# A nanobody against a cereblon family protein

The target is a cereblon family protein from Terasakiella pusilla.

Target sequence: MPFDAQIKRENETDQKNGNHSLFCKTCQCKITHPNQQISMRGDHEHTVFNRAGELFTIGCFKTASGCIETGRASSEFSWLPGYSWKIARCTNCGIQMGWHFAGDGPINSFYGLILNRLTDSR

Starting nanobody, numbered sequentially: DVQLVESGGGLVQPGGSLRLSCAASESIAGIIFLAWYRQGPGEQRELVAVISDKGLPKYADSVKGRFTISRDNAKNMVYLLMSNLRPEDTAVYYCNRLNYEPWGQGTQVTVSS

In silico complex, binder last:
């Protein structure tokens, strides 16, 4: 396996999901909600890197309504075999929030969001 | 601070091969991601190959099938075996851990007839 991420599903009993949304730390646009959290390869959080070799801690989310995908799909350096990615940006301020992953697995798409660019505080 | 020193660059004809070496001043066994980068004239430094502490490599699309990264934790060495070299591979090559600011001097690779 070229990159060491694991796939896991969140259980229906996740009582840590609050009613508060997660927002772009820069512009306070609503990005997603804790009830959208999922696990991939057994973990919600993963360390990934970009083409410049910068490291990020991402969390996996099924949807992120506050993001738009930009650029061409790529599988280069993908941490998850069988998935391609596009850069996901905040719809309001345009900063990169993470990546949108698409593939043919049981979870056919999800967002990997850079956790230190999200906030639950408004 | 681990220091990483690159060597093995040179002038080579298209289609040729080179093996780059990267010597670490301290143990690399605890470094999860070690990498080779390159920077061509007037270009941004780009990631070429990464190898995990479990020996699992990943490559940029432009070098896949031609380059092989490896690491030898016992000798504190990282290697890049480059084959079927092209003029586009001309660059200064750097070895580093991911997300780490201090860079070595690099080693120049020039592919020209």

All structures and outcomes here are computed, not measured, and may not reflect real binding.

## Around the target's Phe49 and Leu55

True or false: F33D+N99H would outperform the template, meaning the best design so far.

Prediction: False, it would fall far short. In the template, binder Phe33 (CDR1) and Asn99 (CDR3) rest against target Leu55, and Asn99 makes a backbone hydrogen bond with target Gly53. The mutant has no reliable pose. A charge beside Leu55 may be costly, but either edit could be responsible.

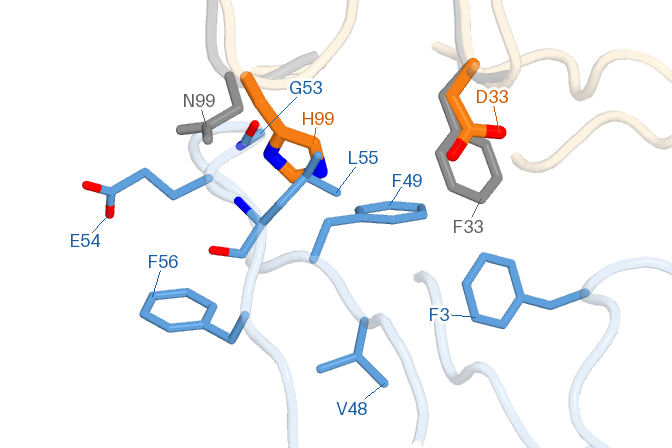
F33D+N99H laid onto the template's pose near target Gly53 and Leu55, with old side chains gray, new ones orange and target residues blue. Only one of the repeated predictions is pictured each time, with dashes for its possible hydrogen bonds; the text follows the consensus of the predictions, so the two can differ.

Is F33T+K58F expected to keep, gain or lose binding?

Prediction: It likely loses a great deal. Threonine offers target Leu55 less surface than Phe33 does, while a rigid ring replaces the flexible CDR2 Lys58 against target Phe77. The model cannot place this mutant with confidence, and the two effects cannot be separated.

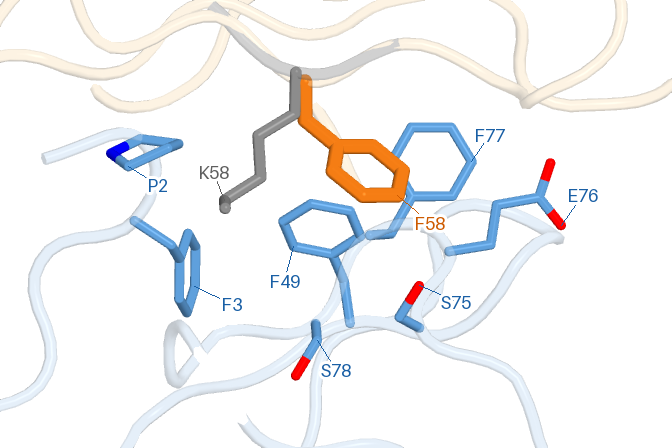
K58F laid onto the template's pose near target Phe49 and Phe77.

Does V50T damage the interface?

Prediction: Yes, binding likely suffers badly. Binder Val50 in CDR2 sits against target Phe49. Threonine has nearly the same shape but swaps a methyl for a hydroxyl, and no dependable pose remains. This suggests that the site needs a nonpolar group.

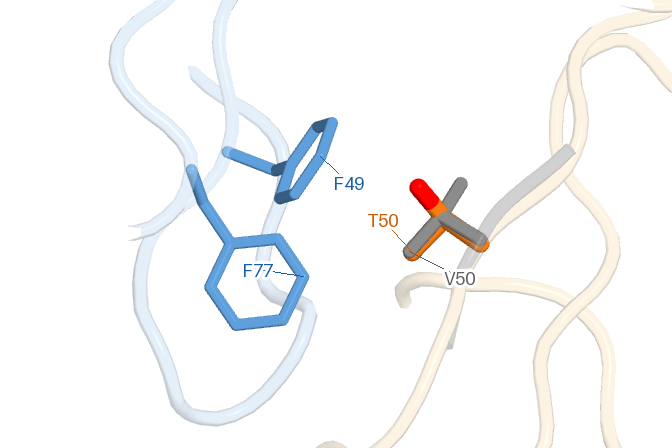
V50T with target Phe49 and Phe77.

## CDR2 and CDR3 along the target's surface

True or false: F33R+L56F+Y59F+N99L would beat the template.

Prediction: False, it would do far worse. Binder Leu56 has no stable contact, and Tyr59 only grazes target Glu76 and Phe77. The other edits alter residues touching target Leu55, where arginine may be a poor partner. The pose becomes uncertain, with no single cause identifiable.

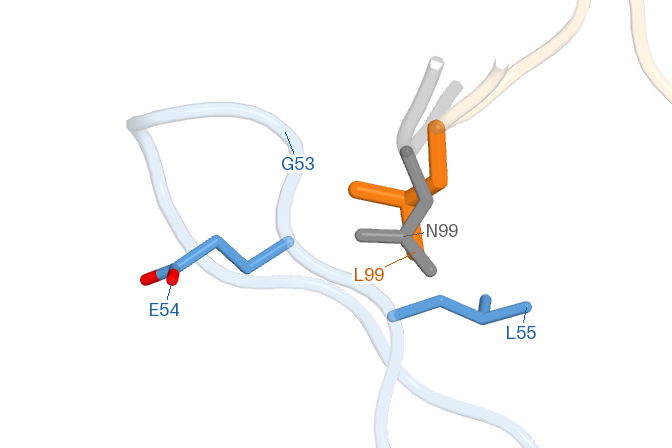
N99L with target Gly53, Glu54 and Leu55.

Would L56F+Y59E+L98F+N99K keep, gain or lose binding?

Prediction: A large loss is likely, with no credible pose. Binder Leu98 in CDR3 lies against target Phe49 and Leu55, and a ring might crowd that spot. Glu59 also brings negative charge near target Glu76, though neither explanation is tested alone.

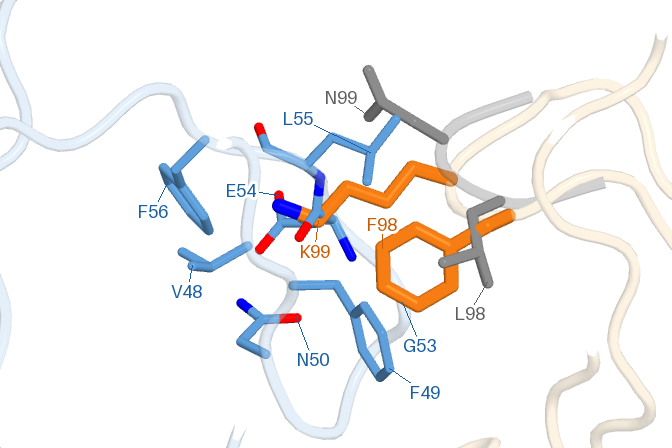
L98F+N99K laid onto the template's pose near target Phe49, Gly53 and Leu55.

Is L98V+N99K harmful to the interface?

Prediction: Yes, probably severely. Valine stays nonpolar but may be too short to reach both target Phe49 and Leu55, while lysine puts a charge where Asn99 meets Leu55. The model finds no settled arrangement for the pair.

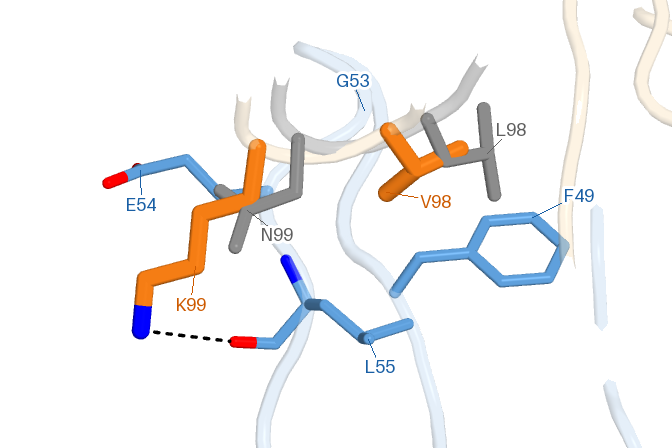
L98V+N99K with target Phe49, Gly53 and Leu55.

True or false: V50L+L56F+P57L+Y59W would bind better than the template.

Prediction: False, it would be much weaker. Of these CDR2 residues, only Val50 has a firm contact, with target Phe49. Enlarging it could disturb that fit, and removing Pro57 could loosen the loop. Without a trustworthy pose, the cause stays open.

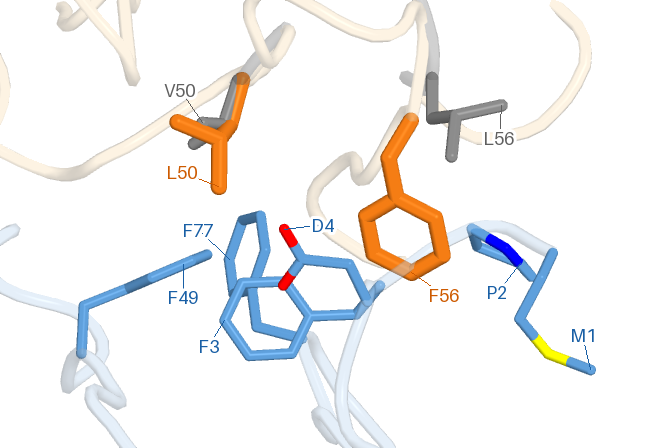
V50L and L56F laid onto the template's pose near target Phe3, Phe49 and Phe77.

What is expected of L98D: binding kept, gained or lost?

Prediction: Lost, by a wide margin. This edit alone leaves the binder without a convincing pose. Leu98 covers target Phe49 and Leu55, and aspartate would presumably give up water there with nothing to balance its charge.

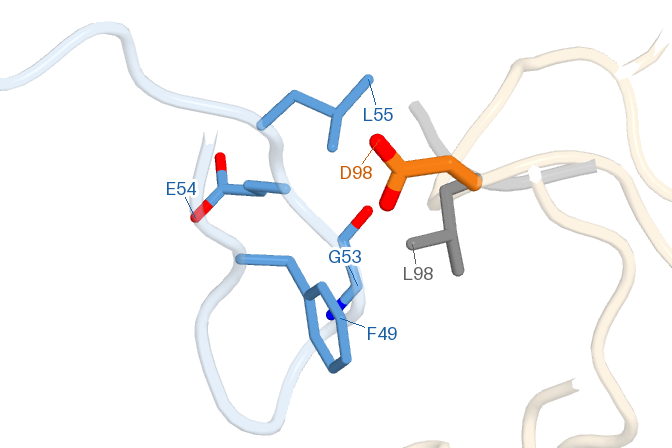
L98D laid onto the template's pose near target Phe49 and Leu55.

Does L56I hurt the interface?

Prediction: No, binding likely holds about level. Neither leucine nor isoleucine at binder position 56 touches the target consistently in this pose, which may be why the swap matters little. The template stays unchanged.

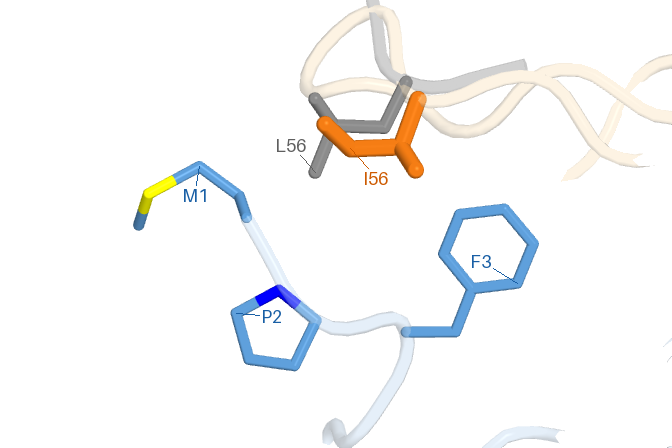
L56I with target Met1, Pro2 and Phe3.

True or false: L56Y+L98A would improve on the template.

Prediction: False, it would trail far behind, with no reliable pose. Binder position 56 has no steady contact to lose, so suspicion falls on Ala98, which removes most of the side chain touching target Phe49 and Leu55. An effect of tyrosine cannot be excluded.

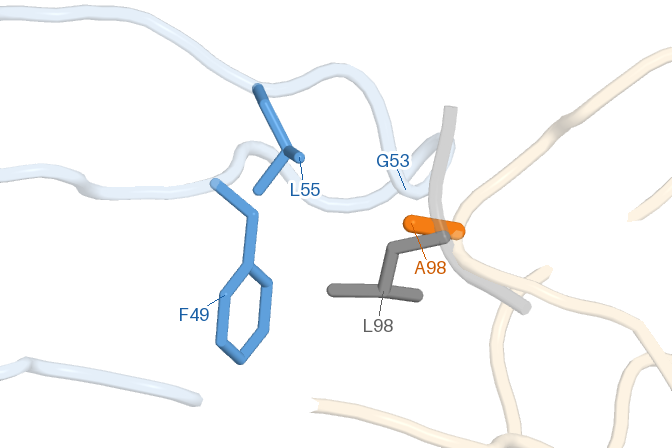
L98A laid onto the template's pose near target Phe49, Gly53 and Leu55.

Should V50F+P57Y+L98W+N99R keep, gain or lose binding?

Prediction: It likely loses heavily. Binder Val50 and Leu98 both meet target Phe49, and Asn99 meets Leu55. Enlarging all three may overfill the contact, although the pose is too uncertain to show a particular clash.

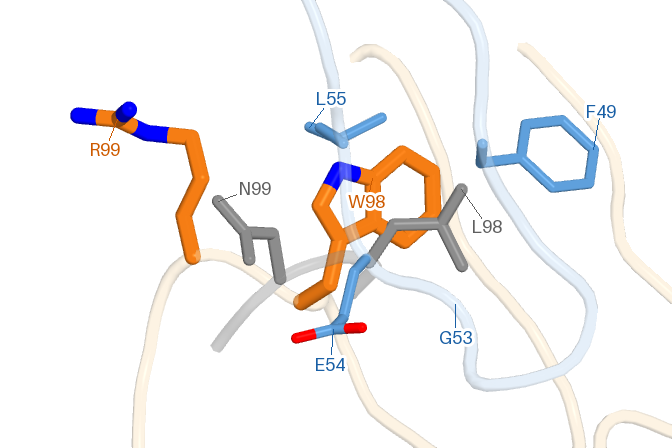
L98W+N99R laid onto the template's pose near target Phe49, Gly53 and Leu55.

Does I32K+F33L+L56I+L98I weaken the interface?

Prediction: No, it likely benefits binding, and this mutant becomes the template. Binder Leu33 touches target Phe49, whereas Phe33 touched Leu55. Ile98 retains Phe49 and Leu55 and adds Gly53. Binder Val50 now reaches target Phe77, and Asn99 hydrogen-bonds to the Leu55 backbone.

Lys32 and Ile56 have no lasting contacts. Medium-sized nonpolar side chains may nest better around Phe49, but the gain belongs to the whole set.

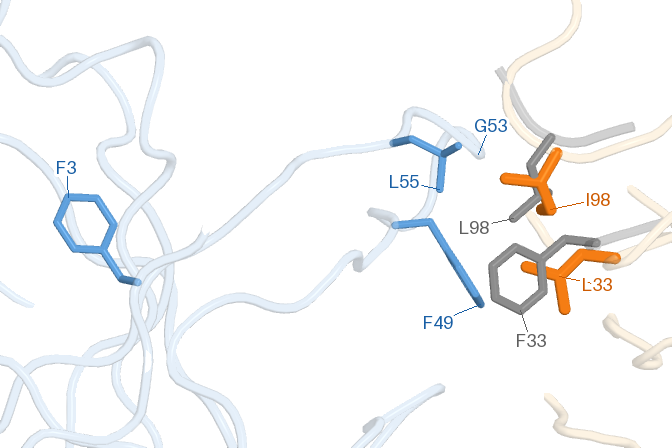
F33L and L98I with target Phe49, Gly53 and Leu55.

## Around the target's Phe77, Trp79 and Arg41

True or false: K58M+I98L would surpass the template.

Prediction: True, it would, and both edits are carried forward. Binder Lys58 touched target Phe77 and hydrogen-bonded to the Ser78 backbone. Met58 gives up that bond but lies against both Phe77 and Trp79, plausibly a good setting for a flexible, uncharged chain. The restored Leu98 has the same partners as Ile98, though neither edit is isolated.

The pose also shifts. Binder Leu33 gains target Thr47 and Leu55, and binder Lys54 reaches target Asp43. In the framework, Tyr37 leaves target Gly53, and Leu47 loses its packing and backbone hydrogen bond with target Arg51.

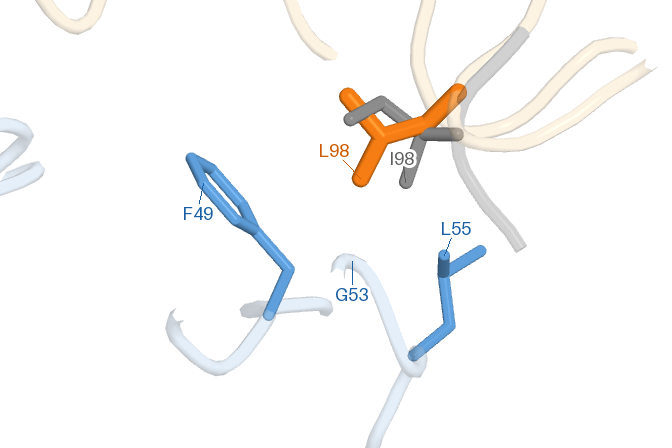
I98L with target Phe49, Gly53 and Leu55.

Is I56F likely to keep, gain or lose binding?

Prediction: It should gain, so it becomes the template. In the shifted pose, binder Ile56 touches target Arg41 and Trp79, while Phe56 touches only Arg41. An aromatic ring can pair favorably with arginine, but the contacts alone do not explain the gain. Earlier mutants with Phe56 carried other edits and came from a template in which this position had no steady partner.

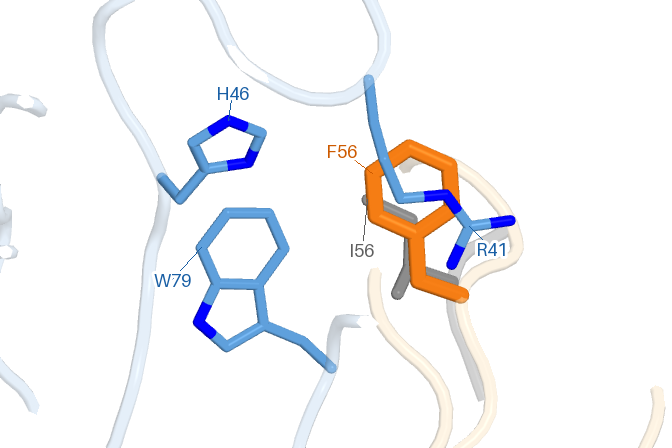
I56F with target Arg41, His46 and Trp79.

## The CDR2 backbone and the target's Gly53

Does F56S+Y59P+L98Q+N99F damage the interface?

Prediction: Yes, binding likely drops sharply, and no clear pose survives. Serine removes the ring on target Arg41. Binder Tyr59 shares a backbone hydrogen bond with target Phe77, which proline, lacking an amide hydrogen, could disrupt. Gln98 brings polarity to target Phe49 and Leu55, and Phe99 adds bulk by Gly53. Any of these could contribute.

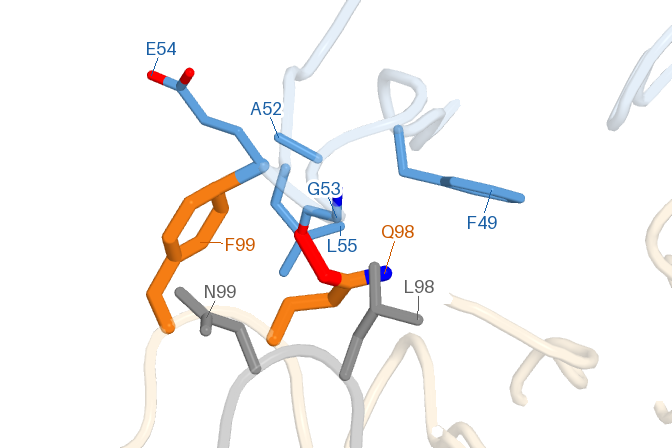
L98Q+N99F with target Phe49, Gly53 and Leu55.

True or false: N99D would outperform the template.

Prediction: False, it would underperform, and it is not kept. Asp99 touches target Gly53 just as Asn99 does, but binder Lys54 no longer rests against target Asp43. The new charge may be unwelcome near target Glu54, though the contacts do not establish this.

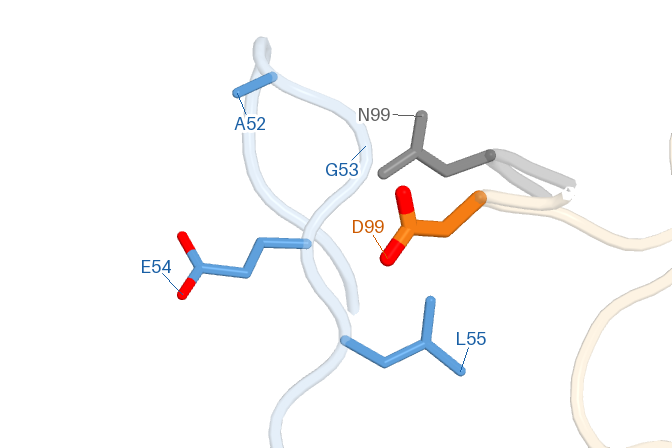
N99D with target Ala52, Gly53, Glu54 and Leu55.

## What this target wants from a binder

The best design carries I32K+F33L+L56F+K58M. It has a confidently modelled interface and is predicted to bind far better than the starting nanobody.

Its sequence: DVQLVESGGGLVQPGGSLRLSCAASESIAGIKLLAWYRQGPGEQRELVAVISDKGFPMYADSVKGRFTISRDNAKNMVYLLMSNLRPEDTAVYYCNRLNYEPWGQGTQVTVSS

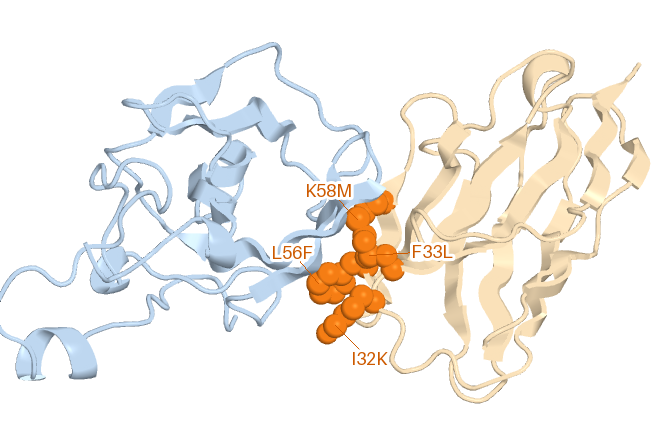
The whole complex, with the target pale blue, the binder pale orange and side chains that differ from the start as orange spheres.

The predictions favor a nonpolar core of moderate bulk. Binder Leu33, Leu47, Val50 and Leu98 surround target Phe49, with Leu33 and Leu98 also covering Leu55. Position 98 accepts leucine or isoleucine. Target Phe77 is met by binder Leu47, Val50, Met58 and Ala60, and by a backbone hydrogen bond with Tyr59. Met58 extends to target Trp79, and the ring of Phe56 suits target Arg41.

Polar contacts complete the modelled interface. Binder Lys54 forms a salt bridge with target Asp43 and hydrogen bonds with His46 and the Glu45 backbone, while binder Lys64 bonds to target Ser75. Beside target Gly53, neutral Asn99 is preferred to aspartate.

The clearest things to avoid, each predicted to weaken binding on its own, are a hydroxyl at binder position 50 and a negative charge at 98 or 99. Charged or polar residues at 33, larger ones at 50 or 99, and smaller or aromatic ones at 98 also look unfavorable, but that evidence comes only from combined edits.